# Antibody substitutions against a Ralstonia protein

The target is an Immunity protein 30 domain-containing protein from Ralstonia.

Target sequence: MRWRLAYGMRVASIDKMASISKCGRNCKSLFDKTRTPFPASLRSNEMTTGNLEILLEKLRKAVTEEASVAAIDAALFSLSSYHSPQSIEVMLGLLDDSFDADEGMFSLIHAAEAFDDSVYVEHMLVALPSLKNKAPKWSSIIMMRAINNQTTRDALVKAVRAAGPEVKQAVMWLCEKINQRSVEFVSKTLPVMLAAK

Starting antibody Fv, numbered sequentially along each chain, with its residues marked VH or VL: VH: QVQLVQSGAEVKKPGASVKVSCKASGYTFTSFYIHWVRQAPGQGLEWMGYIYPFIDYTSYHQNFKDRVTMTRDTSISTAYMELSRLRSDDTAVYYCARLGYIDGRGYGLAIWGQGTTVTVSS VL: DIVMSQSPSSLSASVGDRVTITCKSSQSLDFLNPGKDLLAWYQQKPGKSPKLLIYWGTTLDSGVPDRFSGSGSGTDFTLTISSLQPEDFATYYCQQDFDGYTFGQGTKLEIK

Computed backbone of the complex, before any changes:
């Protein structure tokens, strides 16, 4: 059991998980610091999509083979200089409800959330229909974090309104699960549910 | 004292429709999902779907999707379930139910109406 | 559709007996919190509405006697009555609320 689990916050109610997620500005700031620059001199005009794919594959192996928070953080540091929005879907797609160390999963989430809200929520929504089936726990957590932050919630409402039926169905399912666990969250889920209806 | 009170027994012919009401009291009606569950004589419980009254959102089990309509009237705190094109195998007791609270009560369907018997016979 | 299979379909027991009823789901019901699977148990007596006994796989609803307990996780769940009382003879249902809200077919517990 990891020492972060000793604080008990991730095994707490959905509201407590949202409180941890609500430090998202600080968590985004913390991860922005961990993403503070891989020196720009390590990039060149000759670095291409192929180099991005090498780094993304390193991240996949850090999650699936090494299963190590340190390896995940190292791979995410290497990715930070690219700042490619397509990385968001890979980061979220690696979320795994069976992964032993929650810190590693939060590293993925913080890296994805470091993008501007409109960019983040668009790519999050693309990932969500598959992710809610593969990793329903982490899907709920990223949804709660998005709706608990007003700026992110507003961007989410816009993106959901324009989304296709599969995305809207996934959003509605997640909001139902959040509401089922915490009636007090309804004021935040309601604008999102109305957009998805 | 949270209550769900349902309308009385109905006798219908095949091909007709039935509309069962479920009047809620003792809580904020719009804040909670209302589920509909039926039970044929001597059979188990069968989940039909739910309505979320706040936004008039419904989700139906696939077996009822083309015949069931769930509605509500928030001014009288009442949910409705209408089943159309009735068959003899729709003869059942129909229940409305609501989730419990975290106020010393758990999640799950803790609050049930008394049931409405619907008989479909030629 | 998540299929819920209960076992046995019926069973006979005497007052004071320990009884176990099992429920198996076609997929894992594990969700947000470890040990809080999205499974509930209900008791129903003839002519009455169902009564919630257990939610989240293992948590007793308020006012339910402590002789009732729920156990299991993932796909395999058990309701146990540690010492049957006369009022416990009823039909018992499990229900998943992970995706949809489907019930098991029921287990009728009868007096021997």
């Amino acid at each position: 059991m990891r020492w972060r689990l000793a604080y008990g916050m991730r095994v707490a109610s959905i509201d407590k998980m949202a409180s941890i997620s609500k430090c998202g500005r600080n968590c985004k700031s913390l991860f922005d610091k961990t993403r503070t620059p891989f020196p720009a001199s390590l990039r060149s005009n000759e670095m291409t999509t192929g180099n991005l794919e090498i780094l993304l594959e390193k991240l996949r192996k850090a999650v699936t083979e090494e299963a190590s928070v340190a390896a995940i953080d190292a791979a995410l540091f290497s990715l930070s200089s690219y700042h490619s929005p397509q990385s968001i879907e890979v980061m979220l797609g690696l979320l795994d409800d069976s992964f032993d160390a929650d810190e590693g999963m939060f590293s993925l989430i913080h890296a994805a959330e470091a993008f501007d809200d409109s960019v983040y929520v668009e790519h999050m929504l693309v990932a969500l229909p598959s992710l809610k089936n593969k990793a329903p726990k982490w899907s709920s957590i990223i949804m709660m974090r998005a709706i608990n932050n007003q700026t992110t919630r507003d961007a989410l409402v816009k993106a959901v309104r324009a989304a296709g039926p599969e995305v809207k169905q996934a959003v509605m399912w997640l909001c139902e699960k959040i509401n089922q666990r915490s009636v007090e969250f309804v004021s935040k889920t309601l604008p999102v549910m109305l957009a998805a209806k | 004292q949270v209550q769900l009170v349902q309308s009385g027994a109905e006798v219908k012919k095949p091909g007709a429709s039935v509309k069962v009401s479920c009047k809620a009291s003792g809580y904020t009606f719009t804040s909670f999902y209302i589920h509909w569950v039926r039970q044929a004589p001597g059979q188990g419980l069968e989940w039909m779907g739910y309505i979320y009254p706040f936004i008039d959102y419904t989700s139906y089990h696939q077996n009822f999707k083309d015949r069931v309509t769930m509605t509500r009237d928030t001014s009288i705190s009442t949910a409705y379930m209408e089943l159309s094109r009735l068959r003899s195998d729709d003869t059942a007791v129909y229940y409305c139910a609501r989730l419990g609270y975290i106020d010393g009560r758990g999640y799950g369907l803790a609050i049930w109406g008394q049931g409405t018997t619907v008989t479909v016979s030629s | 559709d998540i299929v819920m299979s209960q076992s046995p379909s019926s069973l006979s027991a005497s007052v004071g007996d320990r009884v176990t009823i099992t429920c198996k789901s076609s997929q894992s019901l594990d969700f947000l919190n470890p040990g809080k699977d999205l499974l509930a148990w209900y008791q129903q007596k003839p002519g009455k509405s169902p009564k919630l006994l257990i939610y989240w796989g293992t948590t007793l609803d308020s006012g339910v006697p402590d002789r009732f307990s729920g156990s299991g996780s993932g796909t395999d769940f058990t309701l146990t009555i540690s010492s049957l009382q006369p009022e416990d003879f009823a039909t018992y249902y499990c229900q998943q609320d992970f995706d949809g809200y489907t019930f098991g077919q029921g287990t009728k517990l009868e007096i021997k």

Every structure and every effect on binding described here comes from computation, not experiment.

## The heavy-chain loops

### Trial 1

Problem: What is the predicted effect on binding, of combining VH I55V in CDR-H2 with VH Y101D and VH Y107D in CDR-H3?

Solution: Negative. VH V55 still rests against target M193 and L194 but loses the backbone hydrogen bond to K197. VH D101 gives up a marginal contact with V183, and VH D107 only grazes Q180, where tyrosine covers Q180 and R181. Lost packing probably matters, though no single substitution can be blamed. The starting design remains the template.

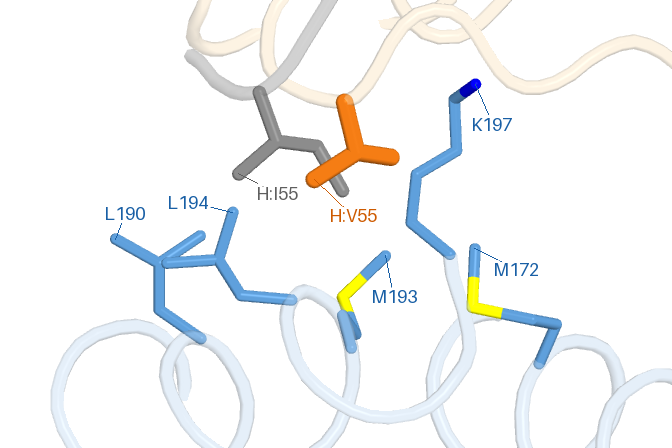
VH I55V is shown with the old side chain gray, the new one orange, and target residues including M193, L194 and K197 blue. Only one of the repeated predictions is pictured each time, with dashes for its possible hydrogen bonds; a bond that most other predictions lack is treated as absent in the text.

### Trial 2

Problem: Does predicted binding survive VH Y57F, in CDR-H2, intact?

Solution: Yes, intact. Either ring lies against target M172, which suggests that the ring does the work and the hydroxyl is dispensable. The template keeps tyrosine.

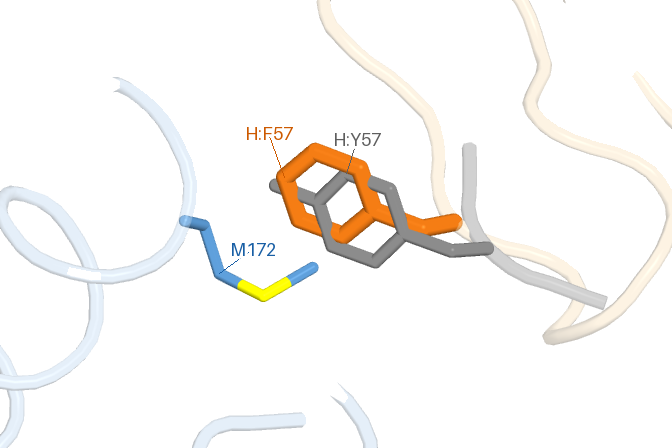
VH Y57F is shown beside target M172.

### Trial 3

Problem: What verdict would you give VH I102Y, in CDR-H3?

Solution: Neutral; predicted binding is flat. Isoleucine has no consistent contact here, whereas tyrosine reaches target V183. That added packing brings no clear benefit, and the template is unchanged.

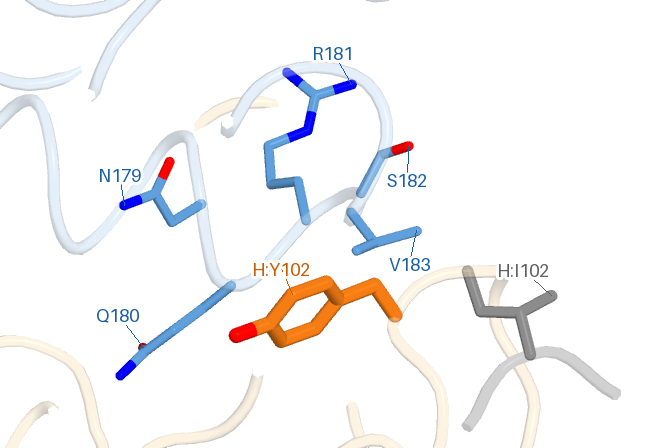
VH I102Y is shown near target Q180, S182 and V183, with the old binder laid onto the new pose.

### Trial 4

Problem: Is the VH G106L variant, altered in CDR-H3, predicted to bind worse than the template?

Solution: No, it is predicted to bind better. Glycine makes no lasting contact, but leucine packs against target Q180 and V183, and its backbone hydrogen-bonds to that of Q180. The side chain plausibly fills unused space and steadies the loop.

Elsewhere, VL D30 gains a salt bridge to K137, while VH Y33 loses its hydrogen bond to N179 and VH F54 leaves V186. The same shifts occur in trial 1, so they are unlikely to explain the gain. VH G106L joins the template.

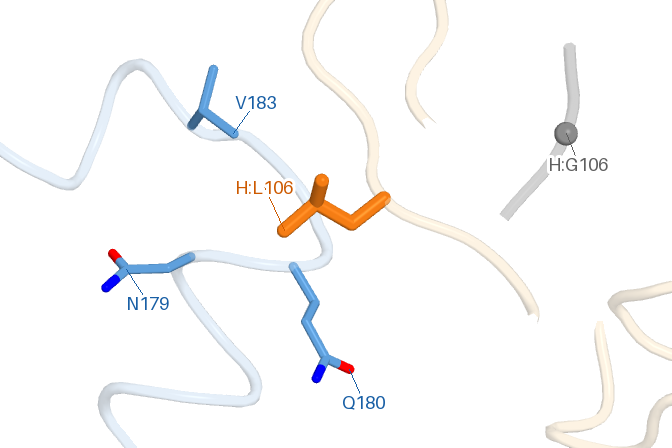
VH G106L is shown with target N179, Q180 and V183, with the old binder laid onto the new pose.

## CDR-L1 and CDR-H2

### Trial 5

Problem: Does VL N33G, in CDR-L1, undermine what the template already does well?

Solution: Yes, predicted binding falls sharply. The position itself merely trades a glancing contact with target R181 for one with K137. However, neighbouring VL L32 comes away from K137 and S140, and VL F98 loses a backbone hydrogen bond to W173, although VL F31 picks up S140. Glycine's flexibility may unsettle this version of the loop. The template stays.

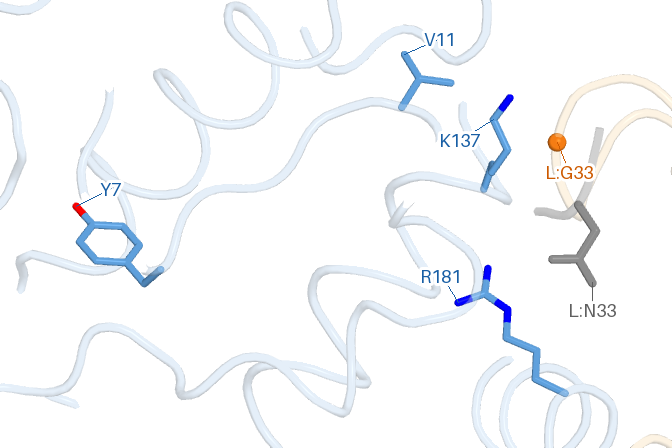
VL N33G is shown with target Y7, V11, K137 and R181.

### Trial 6

Problem: What is the predicted effect of VH D56W, in CDR-H2, on binding?

Solution: Negative. Both residues only brush target K197, so the contacts do not explain the decline. Aspartate may offer a loose attraction to the lysine that tryptophan cannot. The substitution is dropped.

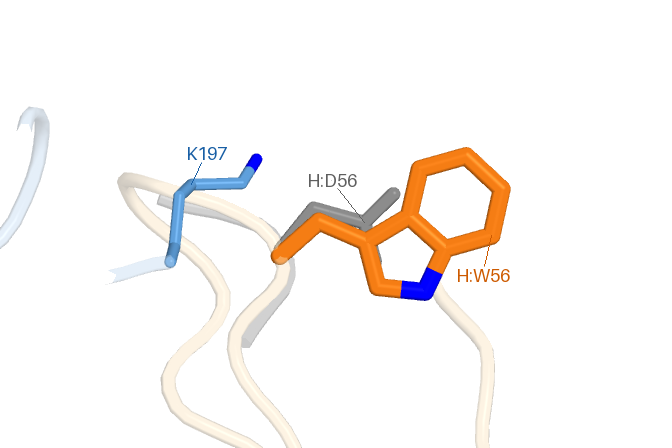
VH D56W is shown beside target K197.

### Trial 7

Problem: Does binding survive VH I55V intact when this CDR-H2 substitution is made alone?

Solution: No, it is predicted to weaken greatly. Isoleucine sits against target M193 and L194, with a backbone hydrogen bond to K197. The valine variant cannot be placed reliably on the target, so its contacts are unknown. Isoleucine's extra carbon may be needed to fill this hydrophobic patch, a reading consistent with trial 1. The template retains VH I55.

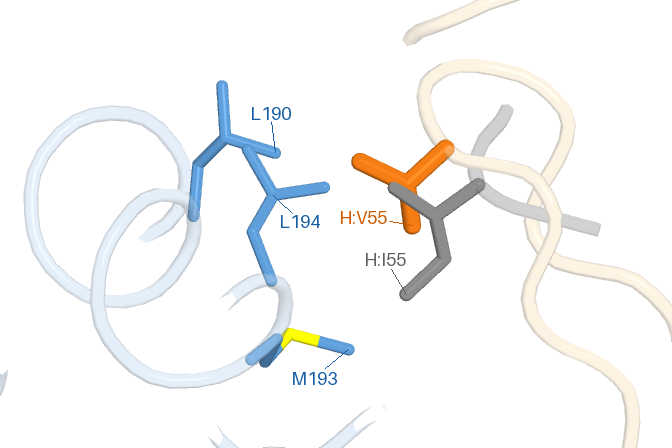
VH I55V is shown with target L190, M193 and L194.

### Trial 8

Problem: What verdict does VH Y57H, in CDR-H2, deserve?

Solution: Strongly unfavourable; predicted binding goes far down. Histidine keeps the contact with target M172 and adds packing and a hydrogen bond to E176, while VL D99 gains packing on W173. But VH L106 loses its backbone bond to Q180, VL F31 its packing on W173, and VL F98 its backbone bond to W173. Since phenylalanine is tolerated, the position seems to prefer a larger, less polar ring than histidine's. The template stands.

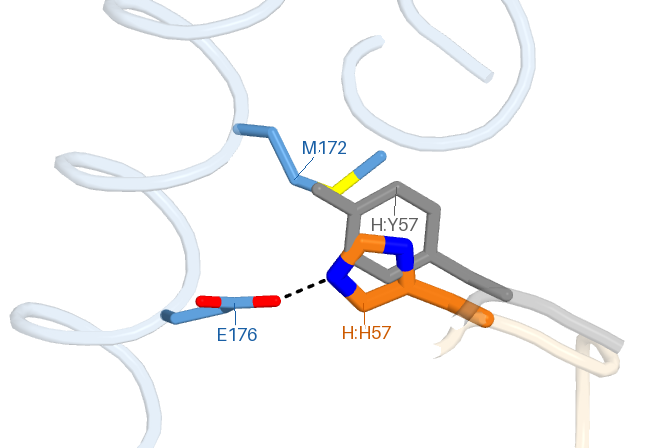
VH Y57H is shown with target M172 and E176.

## CDR-L3 and the surrounding loops

### Trial 9

Problem: Is the VL D99L variant, altered in CDR-L3, a worse binder than the template?

Solution: No, it is predicted to be about equivalent. Aspartate's salt bridge to target K132 and hydrogen bond to W173 give way to leucine packing against W173. The VL D30 salt bridge to K137 and the VL F98 backbone bond to K177 also disappear. Hydrophobic contact may offset these polar losses. The template keeps aspartate.

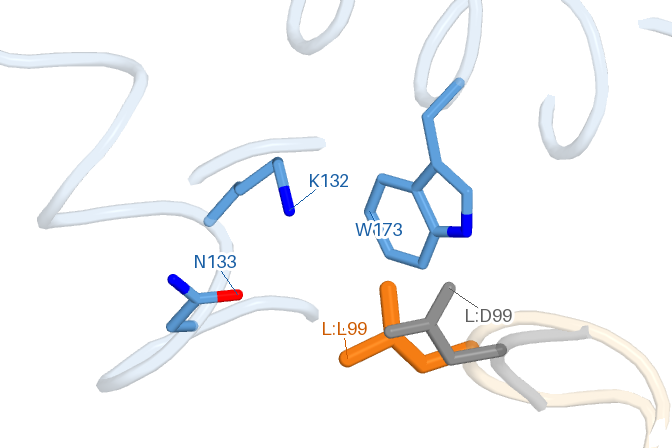
VL D99L is shown with target K132, N133 and W173.

### Trial 10

Problem: Do VH Y50I in CDR-H2, VH R105L in CDR-H3 and VL N33S in CDR-L1 together undermine the template?

Solution: Yes, they severely undermine its predicted binding. VH I50 still touches target E176 but lacks tyrosine's hydrogen bond. The other substituted positions skim the target both before and after.

The pose shifts: VH L106 loses its backbone bond to Q180, and VL F31 leaves P136 and W173. New contacts, including a hydrogen bond from VH Y57 to E176, apparently fail to compensate. The individual effects cannot be separated, and none of the substitutions is kept.

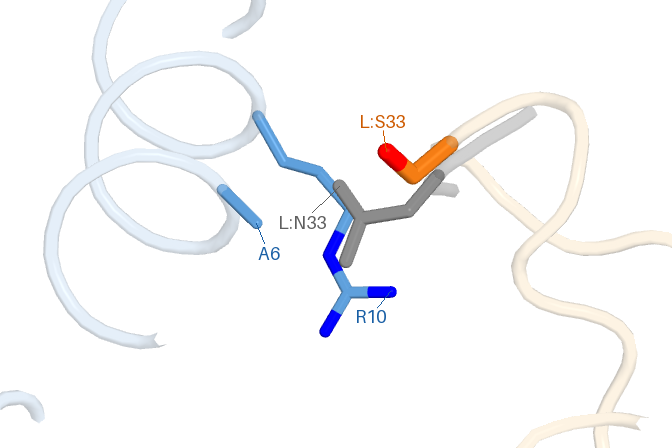
VL N33S is shown near target A6 and R10, with the old binder laid onto the new pose.

## CDR-H3, CDR-L1 and CDR-H2

### Trial 11

Problem: What verdict describes the predicted effect of VH R105E, in CDR-H3, on binding?

Solution: Negative. Arginine lightly contacts target Q180 and R181. Glutamate might seem a better partner for R181, yet it only grazes that residue and forms no salt bridge. The pose moves, and W173 loses both its packing with VL F31 and its backbone bond with VL F98, which may account for the decline. The template keeps arginine.

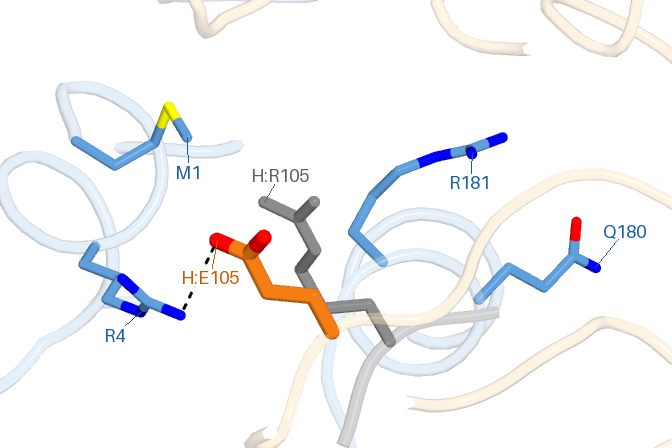
VH R105E is shown with target M1, R4, Q180 and R181.

### Trial 12

Problem: Does binding come through VH Y57I in CDR-H2, VH G104F in CDR-H3 and VL D30W in CDR-L1 intact?

Solution: No, it is predicted to be far weaker. In the template, VH Y57 lies against target M172, VH G104 bonds backbone to backbone with V183, and VL D30 pairs with K137. The variant yields no trustworthy pose for comparison. Removing a ring, crowding a close backbone approach or erasing a charge could each contribute. The template is unchanged.

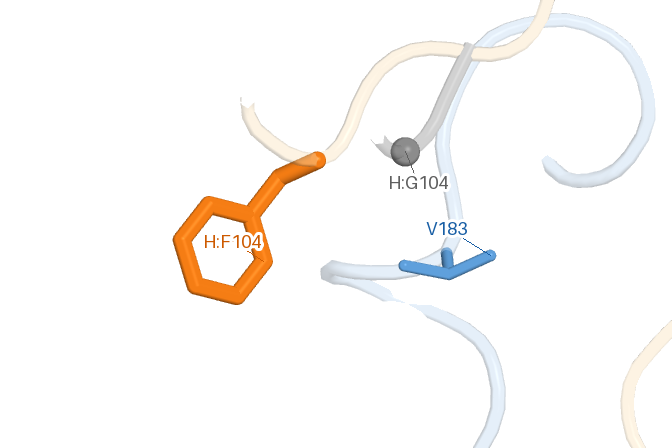
VH G104F is shown beside target V183.

### Trial 13

Problem: What verdict would you give VH Y101L in CDR-H3 combined with VL L32F and VL N33G in CDR-L1?

Solution: Favourable; predicted binding goes up. VH L101 preserves the packing on target V183 that tyrosine makes in this template. VL L32 lies against K137, S140, I141 and M144, whereas VL F32 settles on Q180 and R181. VL G33 gives up asparagine's faint contact with R181.

VL N33G alone is very damaging in trial 5, so its effect appears to depend on context. Glycine may let the new ring reach a different surface, but no substitution can take sole credit. All three enter the template.

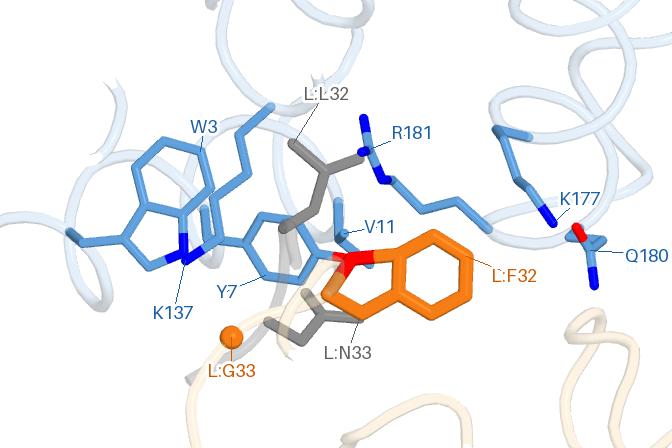
VL L32F and VL N33G are shown with target residues including K137, K177, Q180 and R181.

### Trial 14

Problem: Is the VL P34D variant, altered in CDR-L1, worse at binding than the template?

Solution: No, it is predicted to be better. Proline rests against target R4, while aspartate forms a salt bridge with R181. VH R105 now also packs against R181, and the new negative charge may ease their mutual repulsion.

VL F32 exchanges Q180 for K177, and K137 loses its salt bridge with VL D30 and its packing with VL F31. The pairing with R181 seems to outweigh those losses. VL P34D joins the template.

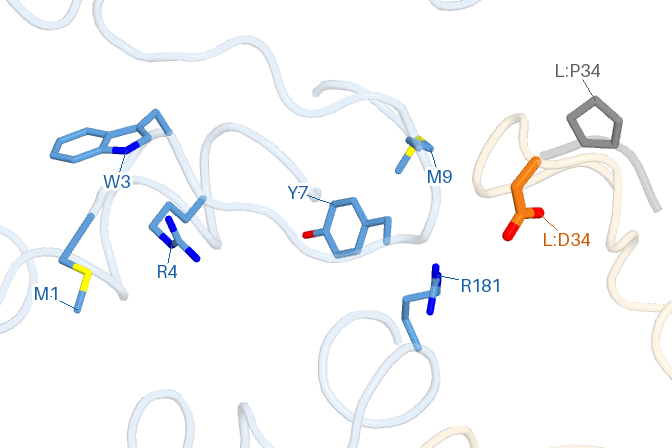
VL P34D is shown with target residues including W3, R4, Y7 and R181.

### Trial 15

Problem: Does VH Y50L, in CDR-H2, undermine what the template does well?

Solution: No, predicted binding keeps pace. Tyrosine packs against target E176 and hydrogen-bonds to it, while leucine scarcely reaches it. VL Y101 also loses its bond to E176. However, VH Y57 gains one and VH Y52 meets L190, so neighbouring residues appear to compensate. The template keeps tyrosine.

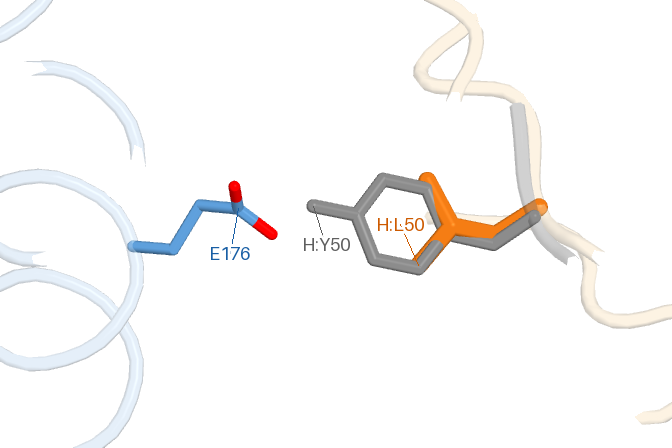
VH Y50L is shown beside target E176.

## The whole interface

The best design comes from trial 14 and carries VH Y101L, VH G106L, VL L32F, VL N33G and VL P34D. It is predicted to bind far better than the start, and its interface is modelled with confidence.

Final sequence: VH: QVQLVQSGAEVKKPGASVKVSCKASGYTFTSFYIHWVRQAPGQGLEWMGYIYPFIDYTSYHQNFKDRVTMTRDTSISTAYMELSRLRSDDTAVYYCARLGLIDGRLYGLAIWGQGTTVTVSS VL: DIVMSQSPSSLSASVGDRVTITCKSSQSLDFFGDGKDLLAWYQQKPGKSPKLLIYWGTTLDSGVPDRFSGSGSGTDFTLTISSLQPEDFATYYCQQDFDGYTFGQGTKLEIK

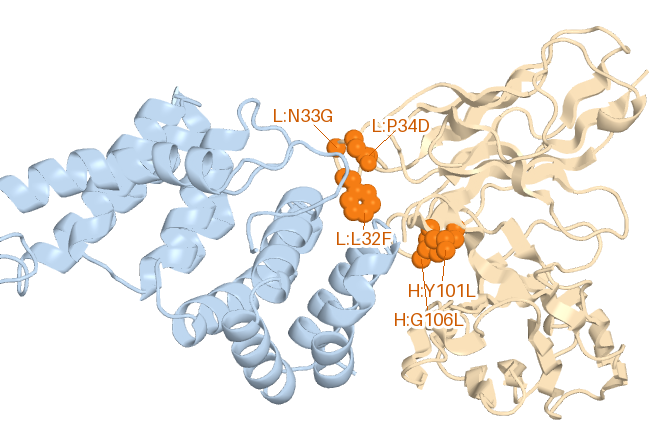
The final complex is shown with the target pale blue, the binder pale orange, and side chains that differ from the start as orange spheres.

## What this target wants from a binder

Around target Q180 to V183, the predictions favour hydrophobic packing combined with backbone hydrogen bonds. VH L106 supplies both, alongside packing from VH L101 and a backbone bond from VH G104. Target R181 suits an acidic partner at VL 34, with the ring of VL F32 nearby. Placement matters, since an acid at VH 105 lowers predicted binding.

At target M193 and L194, the predictions favour isoleucine over valine at VH 55. Target M172 suits tyrosine or phenylalanine at VH 57. Target E176 takes hydrogen bonds from tyrosines, here VH Y50 and VL Y101, though the donor can change. Aromatic VL F31 and VL F98 cover P136 and W173, and their contacts with W173 erode in several poorer variants.

The predictions argue against histidine at VH 57, tryptophan at VH 56, and glycine at VL 33 without its accompanying substitutions. They favour added contacts that leave the hold on target Q180 and W173 in place.